# A minibinder for a Kingella GIY-YIG nuclease family protein

This site on a GIY-YIG nuclease family protein from Kingella mixes acidic and basic side chains with hydrophobic groups and exposed backbone. A binder has to cover the nonpolar surface while paying for the water it strips from the polar groups alongside. Every structure and binding effect below is a prediction and may be mistaken.

Target sequence: MSNPTDIKTVKLIYPQIYAYRLPEMPDKNGWIKIGYTERKNADERIKEQTHTAAVRLNYDKLWAEPAKFRDSDEWFKDKQLHAYLRKIKHIQQAEDKSEWFYYNGNPEHAQRHFQDFIQRDYSQ

Starting binder, 66 residues: SRKMTVAELYVKYQDEYDELFDEFLEEQGVESFGDLSEEEEERFFAELDGGKAAGFWAKIYREAAQ

The binder has three helices, with a loop between helices 1 and 2. Mutations always refer to the binder. Each design is compared with the parent sequence, the best one up to that point.

## Helix 1 and the target's Glu48–Thr52 stretch

Y17R with D18N is predicted to bind more tightly. The binder's Tyr17 only rests on target Thr52, whereas Arg17 also hydrogen-bonds to the backbone of target Glu48 and His51. Binder Asn18 stays against target Gln49 but gives up the aspartate's hydrogen bond to it and its salt bridge with target Lys33. Arginine's reach to backbone carbonyls may outweigh those losses, though the two effects cannot be separated. Both mutations enter the parent sequence.

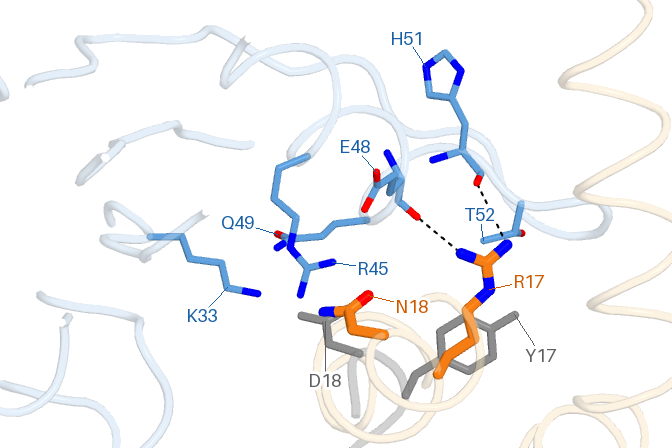
Y17R and D18N near target Lys33, Glu48, Gln49, His51 and Thr52, with old side chains in gray, new ones in orange and target residues in blue. Each close-up shows one of several predicted models, with close polar atoms joined by dashes; the text counts only contacts that most of the models share.

Combining V11I, E41Q and D49V diminishes predicted binding. Binder Ile11 keeps the valine's contact with target Leu22 and trades target Trp100 for Met25, Lys28 and Leu57. On helix 2, Gln41 loses a salt bridge to target Lys47, and Val49 loses a hydrogen bond to the backbone of target Ala53. The new packing may not repay these polar losses, and the parent sequence stays.

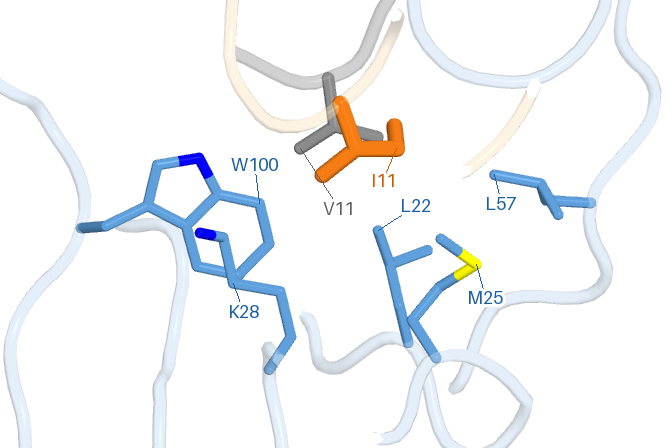
V11I among target Leu22, Met25, Lys28, Leu57 and Trp100.

F33P with F45Y is predicted to bind far more weakly and is discarded. In the parent sequence, binder Phe33 lies against target Glu48, and binder Phe45 against target His51 and Thr52. The mutant cannot be placed reliably, so its contacts are unknown. Proline restricts the backbone and removes its NH group, which could distort the loop.

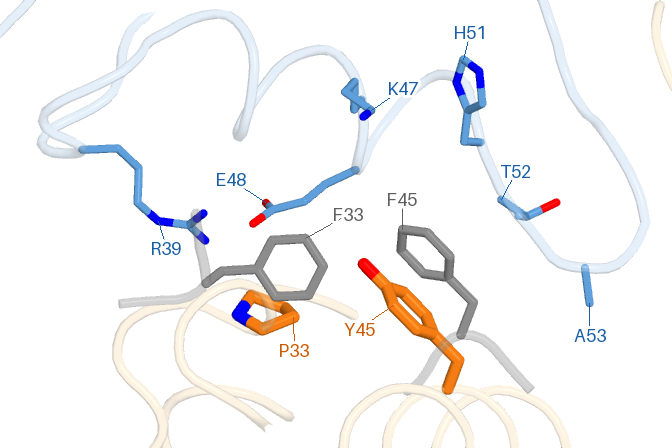
F33P and F45Y near target Glu48, His51 and Thr52.

## The surface between the target's Gln49 and Trp100

Q14F and F33L together are predicted to boost binding. Binder Gln14 hydrogen-bonds to target Lys33 and the Gln49 backbone, while Phe14 packs against both residues plus target Thr50 and Trp100. A broad ring plausibly suits the carbon-rich parts of these side chains. In the loop, Leu33 keeps the packing on target Glu48 and adds a hydrogen bond to it from the binder's backbone. Both mutations are carried forward.

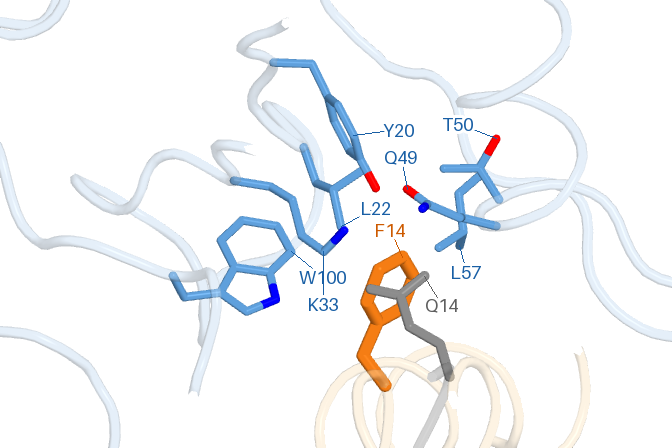
Q14F beside target Lys33, Gln49, Thr50 and Trp100.

A design with F14Q and F45Y is predicted to bind much more weakly. Binder Gln14 makes hydrogen bonds to target Tyr20, Lys33 and the Gln49 backbone in place of the ring's packing, and binder Tyr10 and Val11 lose touch with target Leu57. Binder Tyr45 also lacks the phenylalanine's contact with target Thr52. Lost nonpolar contact is a likely cause, and neither mutation is kept.

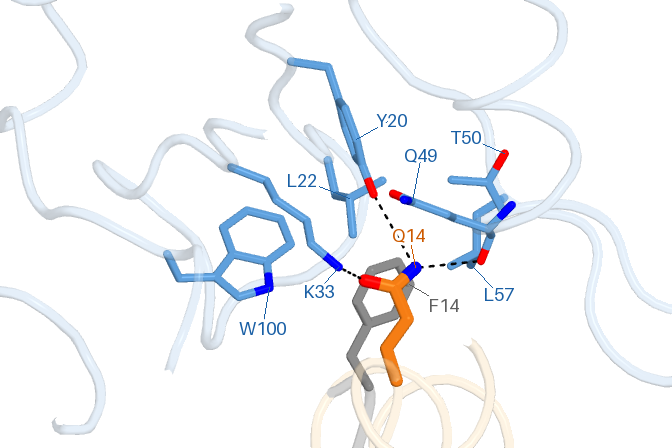
F14Q with target Tyr20, Lys33, Gln49, Thr50 and Trp100.

R17Y, L25P and F45L are predicted to diminish binding sharply, with no dependable model of the complex. In the parent sequence, binder Arg17 bonds to the target's Glu48 backbone, binder Phe45 covers target Thr52, and binder Leu25 only grazes the target. A proline in helix 1 may disrupt the fold even from such a peripheral position. The design is dropped.

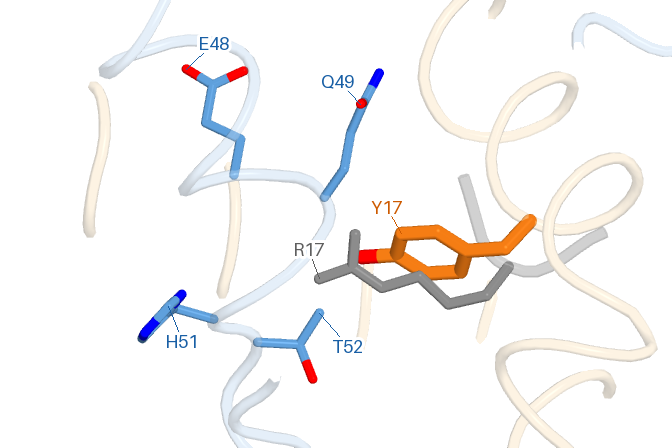
R17Y near target Glu48, Gln49, His51 and Thr52.

## The loop and the contacts around helix 1

With E31D and F45Y, the binder is predicted to bind more weakly. Its shorter Asp31 preserves the salt bridge to target Lys11 and the backbone hydrogen bond to target Arg39, but no longer packs on the lysine. Binder Tyr45 stays on target Thr52 and adds a hydrogen bond to the target's His51 backbone. These small shifts do not clearly explain the decline, and the parent sequence stands.

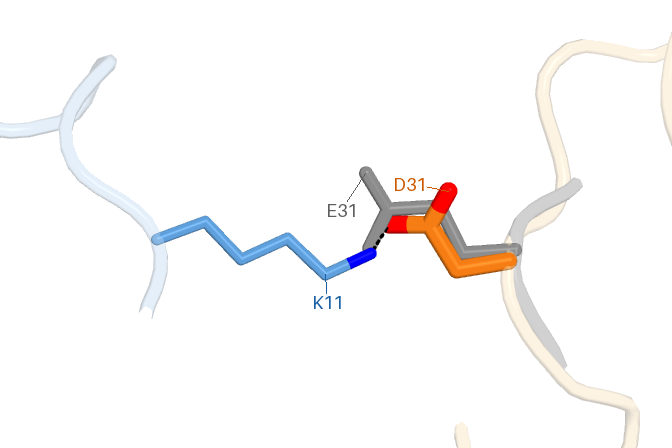
E31D opposite target Lys11.

Predicted binding falls steeply with F14M, L33V and D49E, so none is retained. Of the target residues that binder Phe14 covers, Met14 touches only Gln49. Binder Val33 still meets target Glu48 but loses its backbone hydrogen bond, and binder Glu49 finds no lasting partner, where the aspartate only brushes target Ala53. A flexible methionine seems a poor substitute for the ring, although the loop may share the blame.

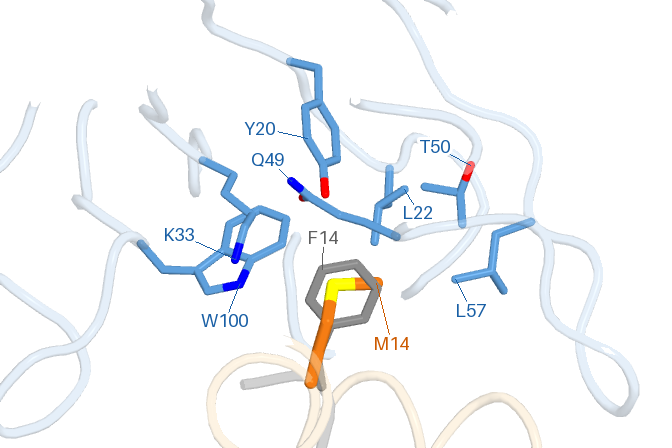
F14M among target Lys33, Gln49, Thr50 and Trp100.

Y10F, R17Y and A58E leave predicted binding essentially unchanged. Binder Phe10 loses the tyrosine's hydrogen bond to the target's Gln49 backbone but still packs on target Thr52, Val55 and Leu57. Binder Tyr17 exchanges the arginine's bond to the target's Glu48 backbone for contact with Thr52, and position 58 stays out of the interface. Neither hydrogen bond appears essential here. The parent sequence is kept.

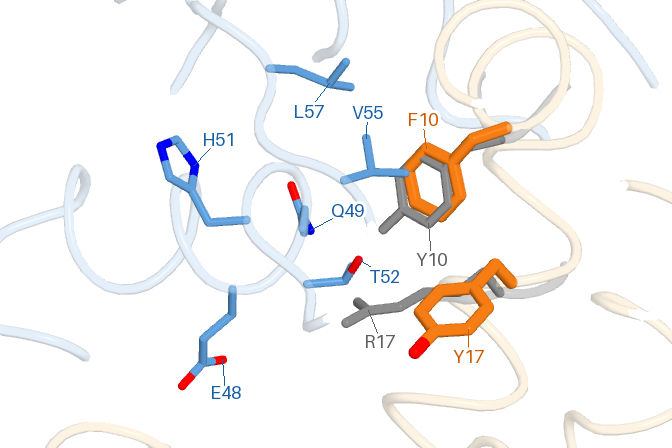
Y10F and R17Y beside target Glu48, Gln49, Thr52, Val55 and Leu57.

Pairing F14Q with R17Y is predicted to diminish binding greatly. Binder Gln14 again swaps packing for hydrogen bonds to target Tyr20, Lys33 and the Gln49 backbone, while binder Tyr17 lies on target Thr52 without the arginine's hydrogen bond. Since R17Y is tolerated in the previous design, losing Phe14 is the more likely cause. Both mutations are set aside.

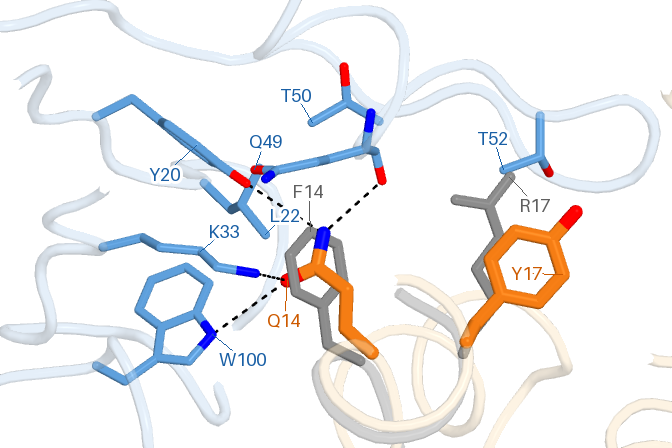
F14Q and R17Y with target Tyr20, Lys33, Gln49, Thr52 and Trp100.

The design carrying A7K and F14Q is predicted to bind more weakly and is not adopted. Binder Lys7 lies across target Met25, Val55 and Leu57, which the alanine hardly reaches. However, Gln14 replaces the ring's packing with hydrogen bonds, binder Val11 loses target Met25 and Leu57, and binder Glu8 approaches the similarly charged target Asp27. The lysine's added surface apparently cannot compensate.

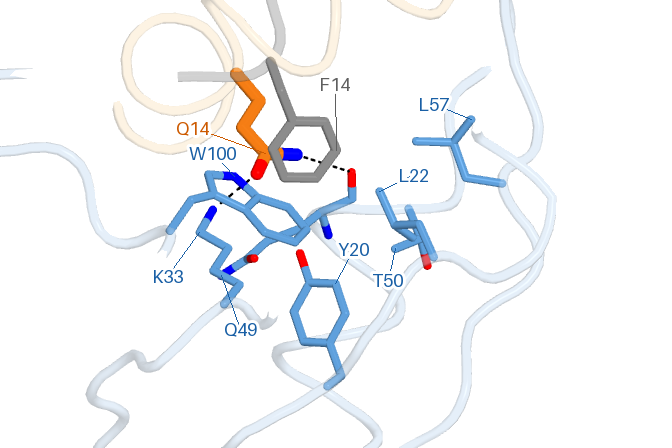
F14Q near target Lys33, Gln49, Leu57 and Trp100.

V11Y with D22Y is predicted to bind far more weakly, and no trustworthy pose emerges. In the parent sequence, which stays, binder Val11 nestles among target Leu22, Met25, Lys28 and Leu57, and binder Asp22 forms a salt bridge with target Arg45. Tyrosine may be too bulky for the first site, and it cannot supply the charge at the second.

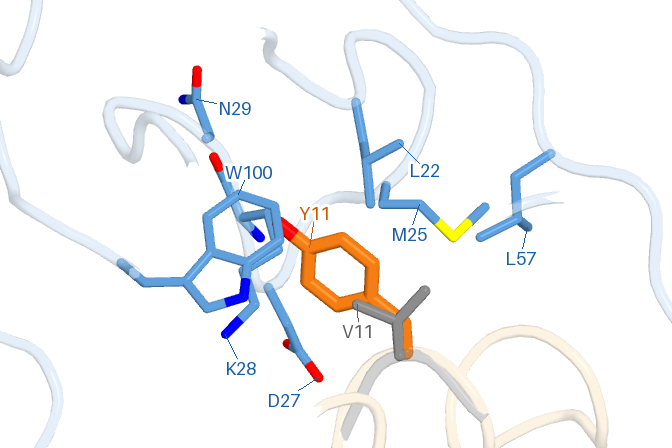
V11Y, overlaid on the parent sequence's pose, among target Leu22, Met25, Lys28 and Leu57.

D15N and L25F bring a large drop in predicted binding and are rejected. Binder Asp15 hydrogen-bonds to target Ser98 and Trp100, whereas Asn15 merely touches Ser98, so removing a like charge near target Glu95 comes at a price. Binder Phe25 reaches target Arg39, which the leucine only skims, while binder Glu31 and Ser32 lose contacts with that arginine. The larger ring may displace the loop.

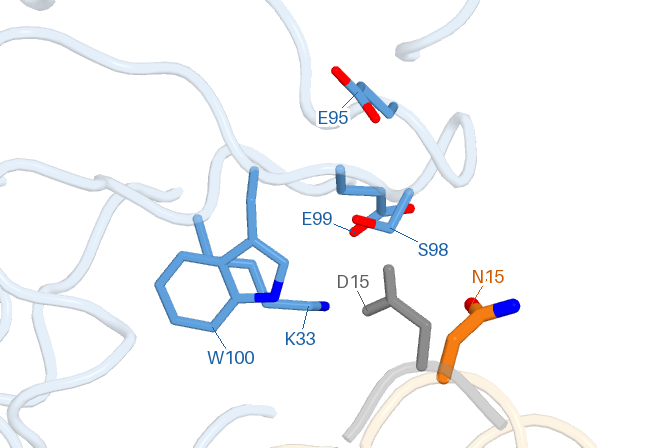
D15N near target Glu95, Ser98 and Trp100.

## The target's Val55–Leu57 patch and the polar rim

Y10F, G34A and E41Q are predicted to boost binding. Binder Phe10 keeps its packing on target Thr52, Val55 and Leu57, and as the tyrosine's hydrogen bond to the target's Gln49 backbone disappears, binder Asn18 gains one. Binder Ala34 adds a contact with target Glu44 that glycine lacks, and may stiffen the loop. Position 41 has no stable target contact before or after. No single mutation can be credited, and all three join the parent sequence.

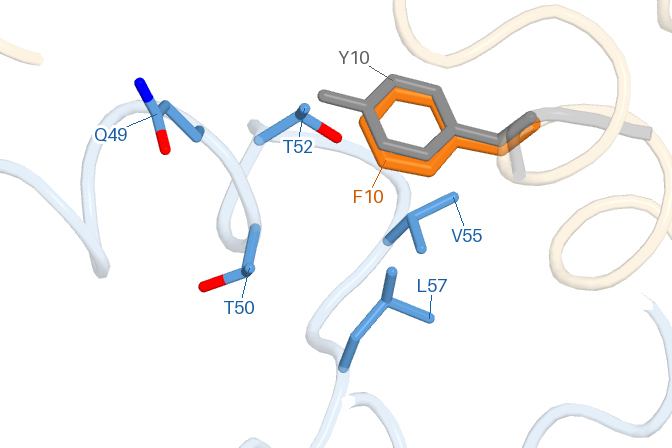
Y10F beside target Gln49, Thr52, Val55 and Leu57.

On this parent sequence, A7K with F14Q is again predicted to bind more weakly. Binder Lys7 now adds a salt bridge with target Glu24 to its packing, and Gln14 hydrogen-bonds to target Tyr20, Lys33 and the Gln49 backbone. Yet the broad contact of Phe14, here extending to target Leu57, is gone, and binder Val11 again loses target Met25 and Leu57. Packing seems to matter more, and the pair is left out.

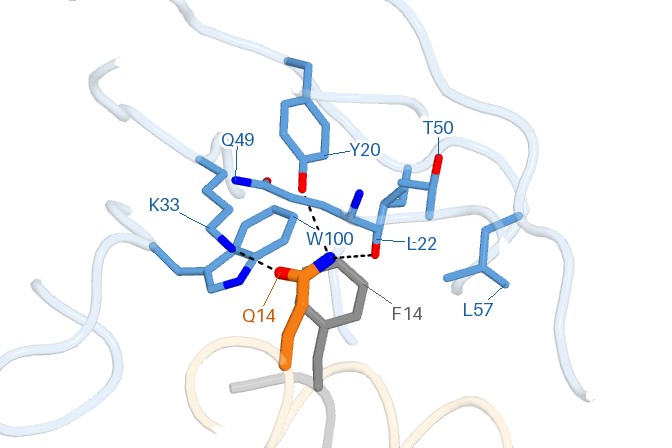
F14Q among target Tyr20, Lys33, Gln49, Leu57 and Trp100.

E31R with D49K is predicted to diminish binding. Binder Arg31 pairs with target Glu38, but gives up the glutamate's salt bridge to target Lys11 and backbone hydrogen bond to target Arg39. Binder Lys49 makes no steady contact, where the aspartate only grazes target Ala53. The new ion pair may anchor the loop less well, and the parent sequence remains.

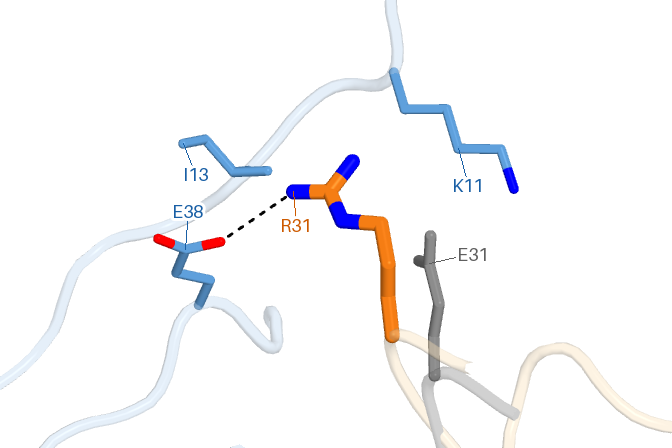
E31R near target Lys11 and Glu38.

N18L, L33N and A34S are predicted to bind much more weakly and are not kept. Binder Leu18 touches target Gln49 but cannot make the asparagine's hydrogen bond to its backbone. Binder Asn33 loses the leucine's backbone bond to target Glu48, while binder Ser34 adds a hydrogen bond to target Glu44. Binder Arg17 and Phe45 also lose their contacts, suggesting a wider loosening.

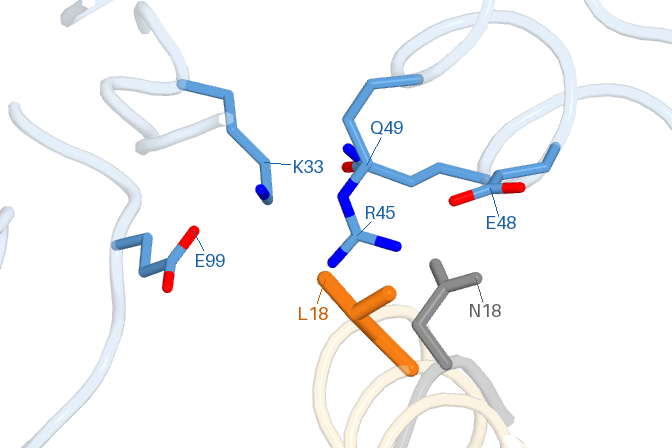
N18L near target Lys33, Arg45, Glu48 and Gln49.

## What the target wants from a binder

The best design carries Y10F, Q14F, Y17R, D18N, F33L, G34A and E41Q. It is predicted to bind far more tightly than the starting binder, with a confidently modelled interface.

Its sequence: SRKMTVAELFVKYFDERNELFDEFLEEQGVESLADLSEEEQERFFAELDGGKAAGFWAKIYREAAQ

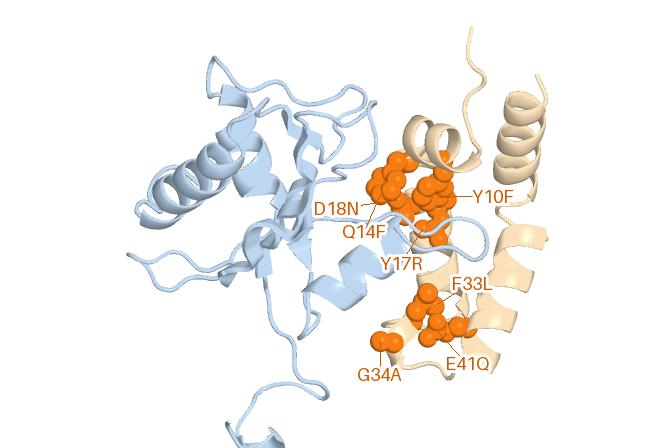
The final complex, with the target in pale blue, the binder in pale orange and side chains that differ from the start as orange spheres.

The predictions favor a hydrophobic center on helix 1. The strongest case is for phenylalanine at binder position 14, spanning target Lys33, Gln49, Thr50, Leu57 and Trp100: every design that replaces it fares worse, though always with other mutations. Beside it belong a compact Val11 against target Leu22 and Met25, and an aromatic ring at position 10 over target Thr52, Val55 and Leu57. Binder Phe21 covers target Glu48, while binder Phe45 and Trp57 close around target Thr52.

Around this center, the predictions favor matched polar groups. Binder Asp15 bonds to target Ser98 and Trp100, binder Asp22 pairs with target Arg45, and binder Arg17 and Asn18 reach the target's backbone, although tyrosine can be tolerated at 17. In the loop, they favor Glu31 facing target Lys11, Ser32 against target Arg39, Leu33 on target Glu48 and a small Ala34 by target Glu44.

Judging from combined mutations, the predictions argue against proline in helix 1 or the loop, large rings at binder positions 11 and 25, replacing Phe45, and removing the acids at 15, 22 and 31. Above all, they discourage trading the ring at position 14 for hydrogen bonds.